Designing a minibinder against a DUF4102 domain

The binder covers the N-terminal surface of a DUF4102 domain-containing protein from Enterobacteriaceae: the chain's opening residues, a short helix, the following loop and a neighbouring strand. It is a 75-residue helical minibinder. All structures and outcomes here are computed, and none has been checked by experiment.

Target sequence: MALTDLAIRHARLLGKAYRLSDCHGLYIQVNPSGSKLWYLKFRFGNKKNRMALGPYPLISLVLAREKQADRRRLILEGINPAEKRREEKRGGEPLYTLSPWRANGSPAT

Starting binder: SSDPELGNIIVLIVSSLVDGKITKEEALRLLAKYGLSVETVAREFRDFIENEDDPDFAAELAEYLRRFLRIVNAQ

Predicted structure:
Amino acid sequence: MALTDLAIRHARLLGKAYRLSDCHGLYIQVNPSGSKLWYLKFRFGNKKNRMALGPYPLISLVLAREKQADRRRLILEGINPAEKRREEKRGGEPLYTLSPWRANGSPAT
Amino acid sequence: SSDPELGNIIVLIVSSLVDGKITKEEALRLLAKYGLSVETVAREFRDFIENEDDPDFAAELAEYLRRFLRIVNAQ
Repeated sequence: MALTDLAIRHARLLGKAYRLSDCHGLYIQVNPSGSKLWYLKFRFGNKKNRMALGPYPLISLVLAREKQADRRRLILEGINPAEKRREEKRGGEPLYTLSPWRANGSPAT
Repeated sequence: SSDPELGNIIVLIVSSLVDGKITKEEALRLLAKYGLSVETVAREFRDFIENEDDPDFAAELAEYLRRFLRIVNAQ
């Protein structure tokens, strides 16, 4: 059953972390501290993966679903969303036709 | 409520019905699945309202309960 804003806002704290599931592998983790963190479970290359999407309420339910949809589109295109995020932050070696100016702004890291 | 997981389920069913995400028939099936009567849901939700420190959120919870009861008690 898909989440609602009311259910997330009301979510009771337990002595241990637990998860409230949305759809398509999206879930929110409710920590004993009261913090609530979005995660996406997905499969890529027959392996299970997990990816953090950010904290609630800064990342709203609507925005979390948009982030999930973007990642699902990448998976359907054969792109690993976790690898793409790491590659965008990592500076590449400018050995050949690669641009010396990387999207993550770092020439070395 | 003595079962925090059941409280979370109650809020999810009530809000899903009121928000139009599920039908009355689906909501009643879910209540039966969890062993919940409409009366039990109403009692637990009133407890949530009474224990809520934020008066604006308490009013929002109260509006959700009112709409839920209107839908499930409809002809």

Initially, the binder's first helix runs along target Met1 to His10 and reaches Leu14 and Tyr18, while its fourth helix covers target Leu6, Arg9 and His10. All mutations are in the binder, and each variant is made from and compared with the best design so far.

Variant 1. What follows from changing glutamate 5 to arginine and leucine 12 to lysine? Prediction: The variant scores far below the start, with no reliable pose. Binder Glu5 has no steady contact, but Leu12 rests against target Met1, Leu3, Thr4 and Ala7. A charge probably suits that largely nonpolar patch poorly.

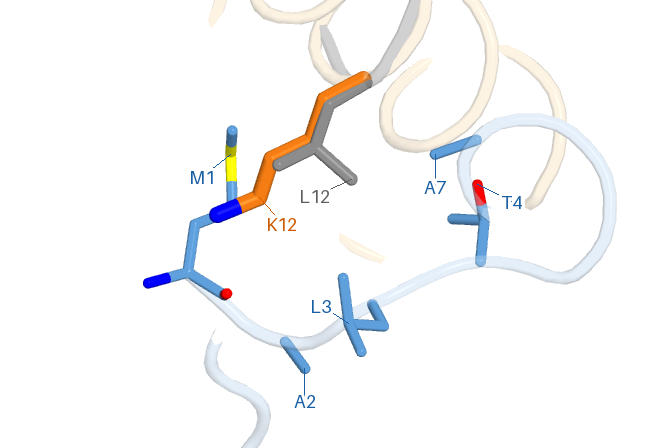
Leucine 12 to lysine, overlaid on the earlier pose by target Met1 to Thr4 and Ala7, with the old side chain gray, the new orange and target residues blue. These views use one predicted model apiece and draw its polar contacts as dashes; the description keeps to bonds found in a majority of the models.

Variant 2. How do glutamate 5 to aspartate and valine 11 to isoleucine fare? Prediction: They are predicted to impair binding severely, leaving the placement uncertain. Binder Val11 nestles among target Leu6, Ala7 and His10, where an extra carbon may not fit, although the aspartate could also contribute.

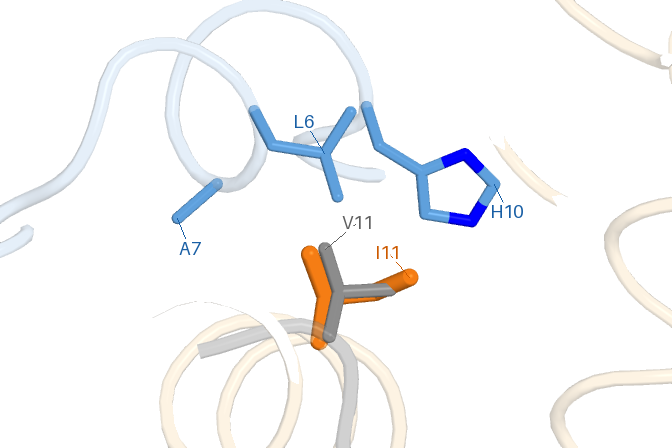
Valine 11 to isoleucine, with target Leu6, Ala7 and His10.

Variant 3. What about threonine 23 to serine and leucine 30 to arginine? Prediction: This pair scores above the start and is carried forward. Binder loop position 23 makes no lasting contact either way. In the second helix, Arg30 lies against target Met1 as leucine did, plausibly through its aliphatic stem. These contacts do not explain the gain.

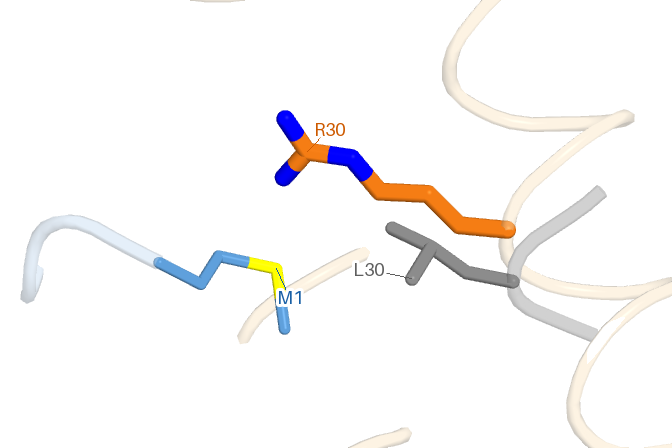
Leucine 30 to arginine, with target Met1.

Variant 4. What comes of aspartate 19 to glutamate and asparagine 51 to glutamate? Prediction: The variant scores below the best design so far. Binder Glu19 reaches target Thr4, which aspartate only grazed, and Glu51 gains a salt bridge to target Arg12. However, binder Leu12 loses Thr4 and Lys21 approaches the like-charged target Arg65, perhaps offsetting the additions.

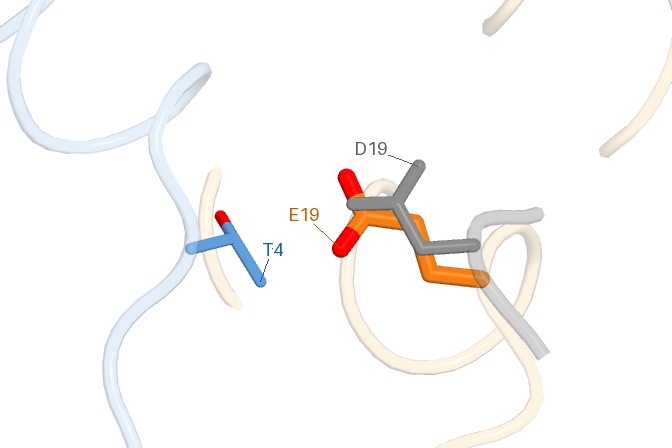
Aspartate 19 to glutamate, with target Thr4.

Variant 5. What is the effect of glycine 7 to isoleucine and aspartate 56 to arginine? Prediction: Modelled binding falls sharply, and no dependable pose emerges. Binder Gly7 skims target His10, so a branched side chain might crowd the interface. The charge reversal at 56, which had no steady contact, is another possible cause.

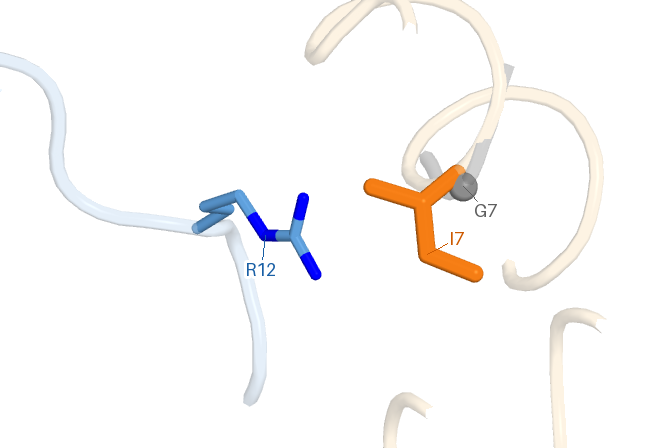
Glycine 7 to isoleucine, with target Arg12.

Variant 6. And glycine 7 to isoleucine with valine 41 to alanine? Prediction: This too scores far below the best design so far, without a settled pose. Binder Val41, in the third helix, has no regular target partner. Two losses sharing Ile7 suggest that it is too bulky, though it is never tested alone.

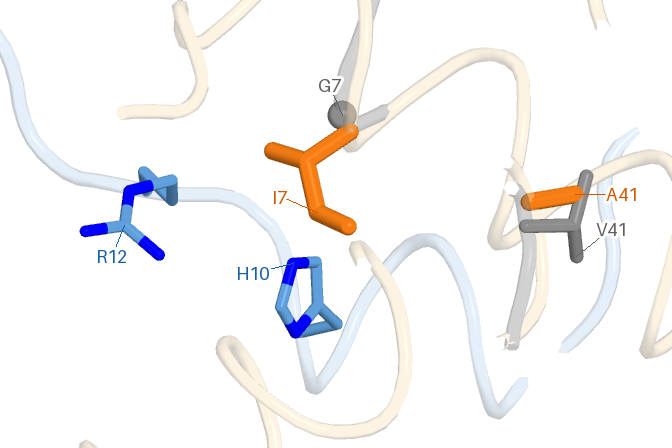
Glycine 7 to isoleucine and valine 41 to alanine, overlaid on the earlier pose, with target His10 and Arg12.

Variant 7. How does the design respond to lysine 21 to arginine, asparagine 51 to glutamate and glutamate 52 to proline? Prediction: The set is predicted to impair binding greatly and yields no trustworthy pose. None of the original residues holds a steady target contact. Proline might distort the loop after the third helix, but the contacts offer no explanation.

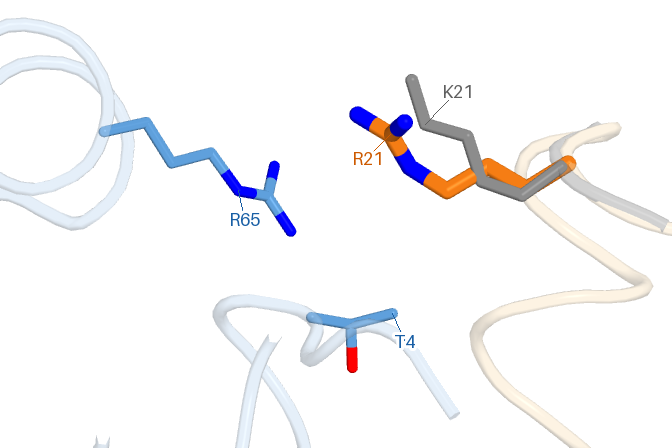
Lysine 21 to arginine, overlaid on the earlier pose, with target Thr4 and Arg65.

Variant 8. What happens with asparagine 8 to isoleucine, phenylalanine 48 to glutamine and phenylalanine 57 to lysine? Prediction: The variant scores far lower, its position unresolved. Isoleucine cannot make binder Asn8's side-chain hydrogen bond to target Tyr18. Both rings that touched target His10 also disappear, including Phe57, which covered target Leu6 and Arg9. Any of these losses could matter.

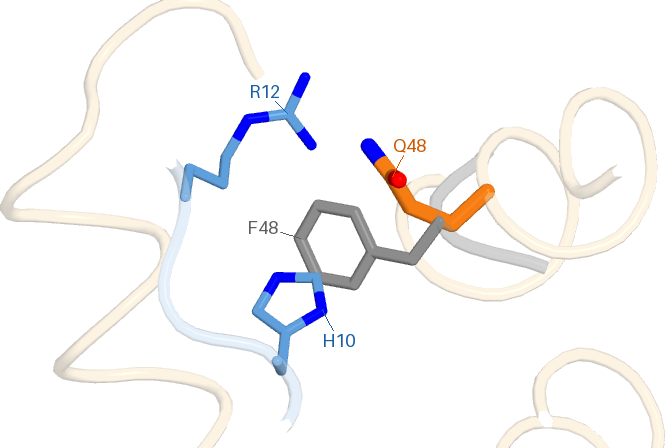
Phenylalanine 48 to glutamine, overlaid on the earlier pose, with target His10 and Arg12.

Variant 9. What results from asparagine 8 to glycine, valine 11 to isoleucine and arginine 30 to leucine? Prediction: Computed binding drops steeply, with no convincing pose. Glycine removes the side chain that met target Tyr18 and Leu20, and may loosen the first helix. Binder Ile11 again accompanies a loss, while the restored Leu30 clouds the attribution.

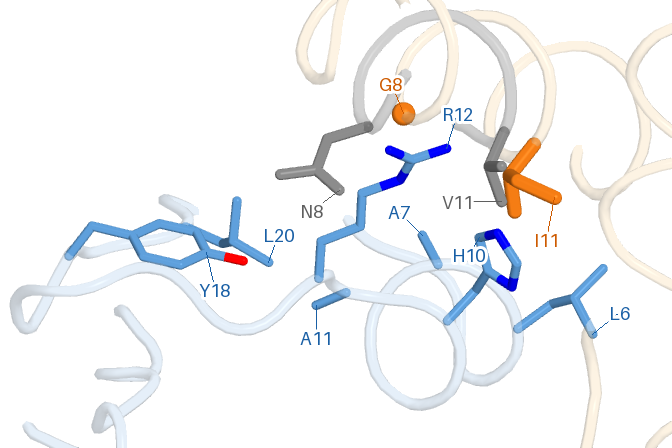
Valine 11 to isoleucine and asparagine 8 to glycine, with target Leu6, Ala7, His10, Arg12 and Tyr18.

Variant 10. Where do proline 4 to asparagine and asparagine 8 to aspartate lead? Prediction: They score far below the best design so far and leave the docking uncertain. Binder Pro4 offered a nonpolar ring to target Leu14. Aspartate keeps Asn8's shape but cannot donate a hydrogen bond, and its charge may be unwelcome near target Leu20.

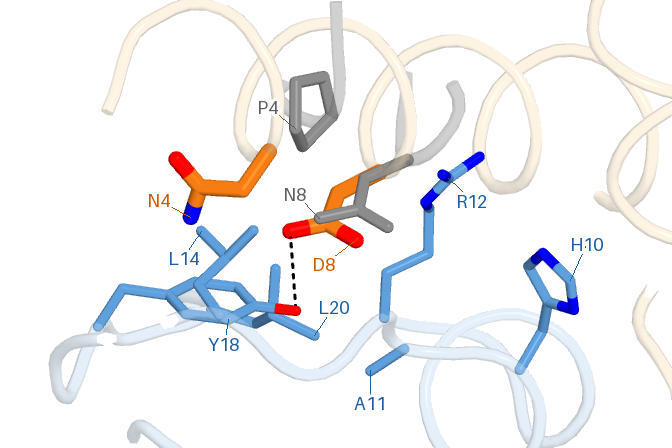
Asparagine 8 to aspartate and proline 4 to asparagine, with target Arg12, Leu14, Tyr18 and Leu20.

Variant 11. What about serine 15 to glutamate, serine 16 to histidine and aspartate 19 to alanine? Prediction: These are predicted to impair binding heavily, with no clear pose. Binder Ser15 hydrogen-bonds to target Thr4 and touches Leu6, a spot probably too tight for glutamate. The other two positions only brushed the target.

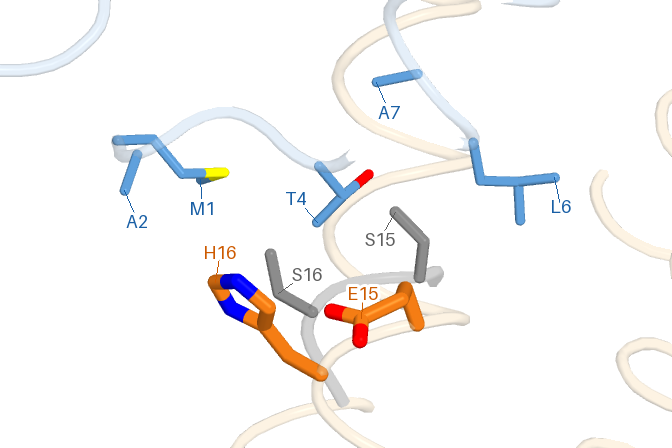
Serine 15 to glutamate and serine 16 to histidine, with target Ala2, Thr4 and Leu6.

Variant 12. How does aspartate 19 to glutamate fare beside alanine 42 to valine? Prediction: The variant scores about level with the best design so far and is not kept. Binder Glu19 again reaches target Thr4, while position 42 stays out of steady contact. The added touch seems worth little here.

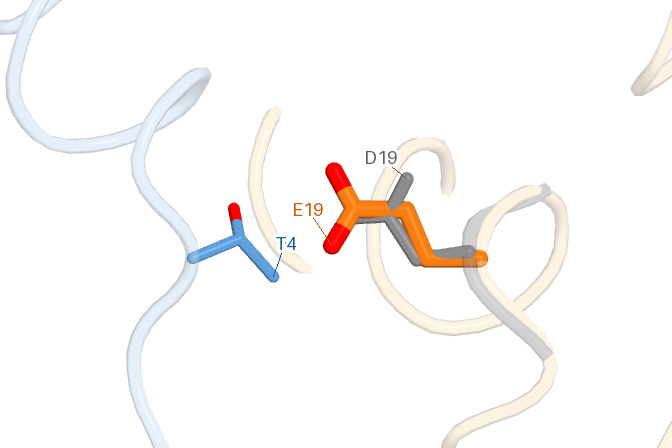
Aspartate 19 to glutamate, with target Thr4.

Variant 13. What do isoleucine 13 to valine and serine 16 to lysine do? Prediction: Together they score far below the best design so far. Binder Lys16 and Asn8 gain hydrogen bonds to the backbones of target Ala2 and Arg12, respectively, but the shorter Val13 gives up isoleucine's contact with target Met1. Reduced cover of that methionine may outweigh the bonds.

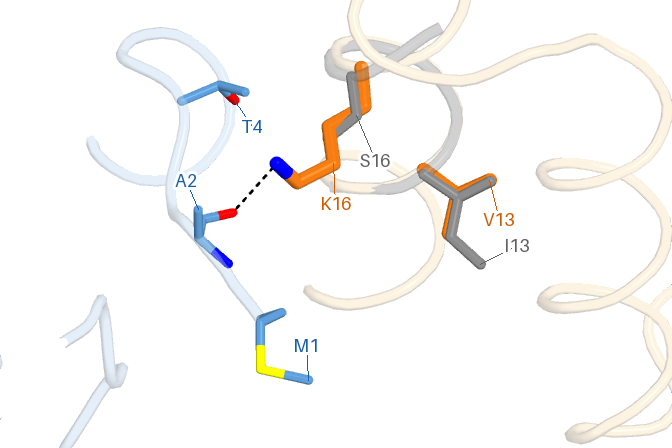
Serine 16 to lysine and isoleucine 13 to valine, with target Met1, Ala2 and Thr4.

Variant 14. What follows from serine 16 to arginine, aspartate 19 to glutamate and aspartate 47 to serine? Prediction: The trio is predicted to improve binding, and all three mutations are kept. Binder Arg16 both bonds to target Ala2's backbone and lies against Met1, a plausible benefit of its long stem and polar tip. Binder Glu19 meets target Thr4 as Leu12 leaves it, and Asn8 bonds to target Arg12's backbone. Binder Ser47 has no steady contact, yet may share the credit.

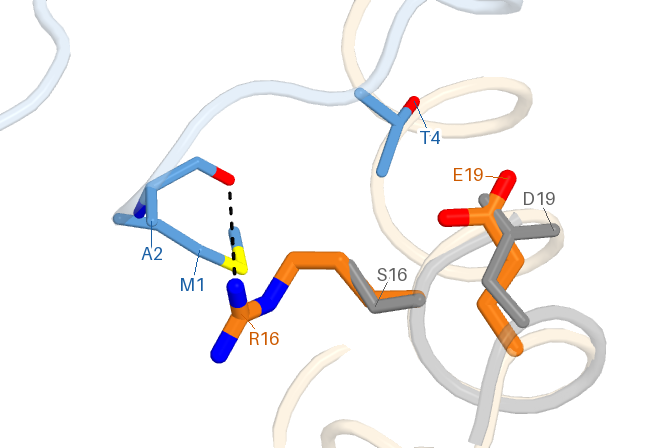
Serine 16 to arginine and aspartate 19 to glutamate, with target Met1, Ala2 and Thr4.

Variant 15. What comes of arginine 16 to asparagine, phenylalanine 45 to valine and phenylalanine 57 to tryptophan? Prediction: The variant scores far lower. Binder Asn16 preserves arginine's contacts, but Trp57 keeps only target Arg9, losing Leu6 and His10. Binder Val11 also loses His10, and Val45 no longer grazes Leu6. Poorer cover of the target helix likely outweighs the gains, which include a salt bridge from binder Glu44 to target Arg12.

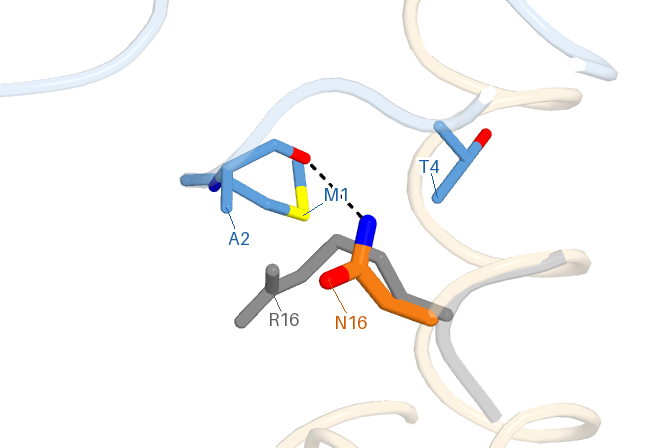
Arginine 16 to asparagine, with target Met1, Ala2 and Thr4.

Variant 16. What is the effect of lysine 21 to tyrosine, phenylalanine 48 to threonine and glutamate 60 to isoleucine? Prediction: They are predicted to impair binding greatly, and no firm pose remains. Binder Phe48's ring against target His10 is gone, as is Glu60's salt bridge to target Arg9. Removing the positive charge near target Arg65 apparently cannot compensate.

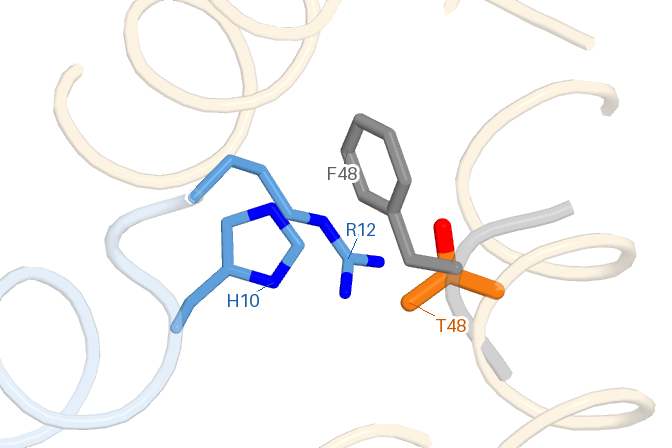
Phenylalanine 48 to threonine, with target His10 and Arg12.

Variant 17. How do glutamate 19 to tyrosine and lysine 21 to methionine fare? Prediction: The pair scores far below the best design so far. Binder Tyr19 still meets target Thr4, and Met21 trades a like-charge approach to target Arg65 for faint contact with Ala2, Leu3 and Thr4. The contacts leave so large a drop unexplained.

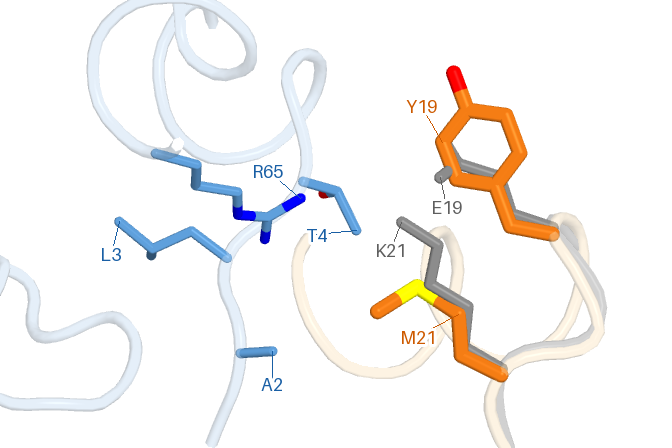
Glutamate 19 to tyrosine and lysine 21 to methionine, with target Ala2, Leu3, Thr4 and Arg65.

Variant 18. What happens with glycine 7 to serine and aspartate 53 to lysine? Prediction: This pair scores above the best design so far, and both mutations are kept. Binder Ser7 rests against target Arg12, perhaps fitting where isoleucine could not, and Ile13 regains target Met1. Binder Lys53, like the aspartate, has no steady contact, but its contribution cannot be separated out.

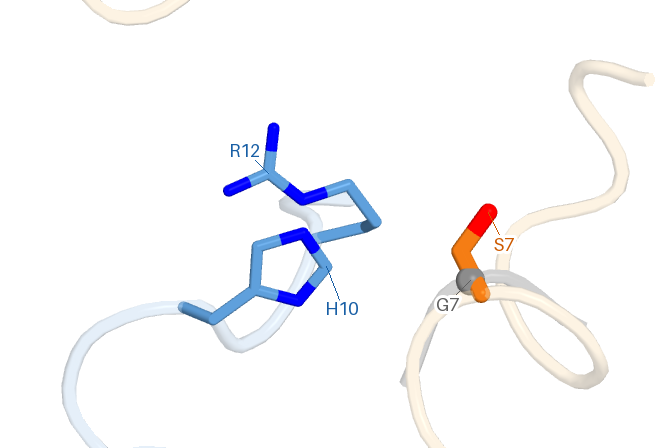
Glycine 7 to serine, with target His10 and Arg12.

The best design overall is variant 18, which includes the mutations of variants 3 and 14. It scores far above the start, with a confidently predicted interface.

Final binder: SSDPELSNIIVLIVSRLVEGKISKEEALRRLAKYGLSVETVAREFRSFIENEKDPDFAAELAEYLRRFLRIVNAQ

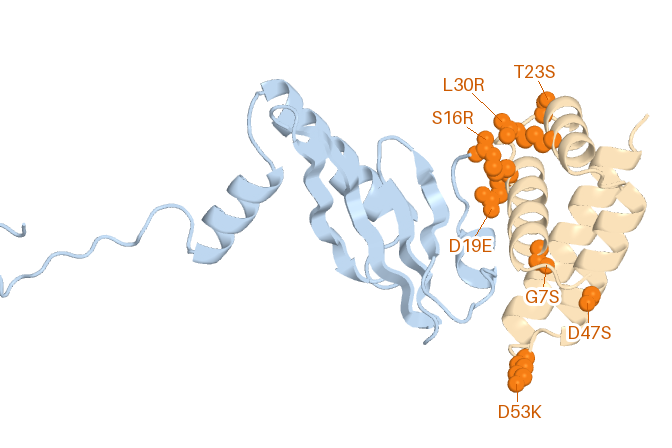
The final complex, with the target pale blue, the binder pale orange and side chains that differ from the start as orange spheres.

The predictions favor close nonpolar cover of the target's short helix by binder Val11, Phe48, Phe57, Leu61 and Tyr64, with an acid at 60 to pair with target Arg9. The target's N-terminus suits binder Leu12 and Ile13 alongside the long stems of Arg16 and Arg30. Small polar residues fit at binder positions 7, 8 and 15, with Asn8 bonding to target Tyr18 and Arg12's backbone, and Ser15 to target Thr4. Binder Pro4 covers target Leu14.

Since mutations always come in groups, the cautions are inferences. The predictions disfavor isoleucine at binder position 7 or 11, charge at 8, 12 or 15, shortening Ile13, and replacing either phenylalanine beside target His10. They also give no reason to trade existing packing for an extra salt bridge or hydrogen bond.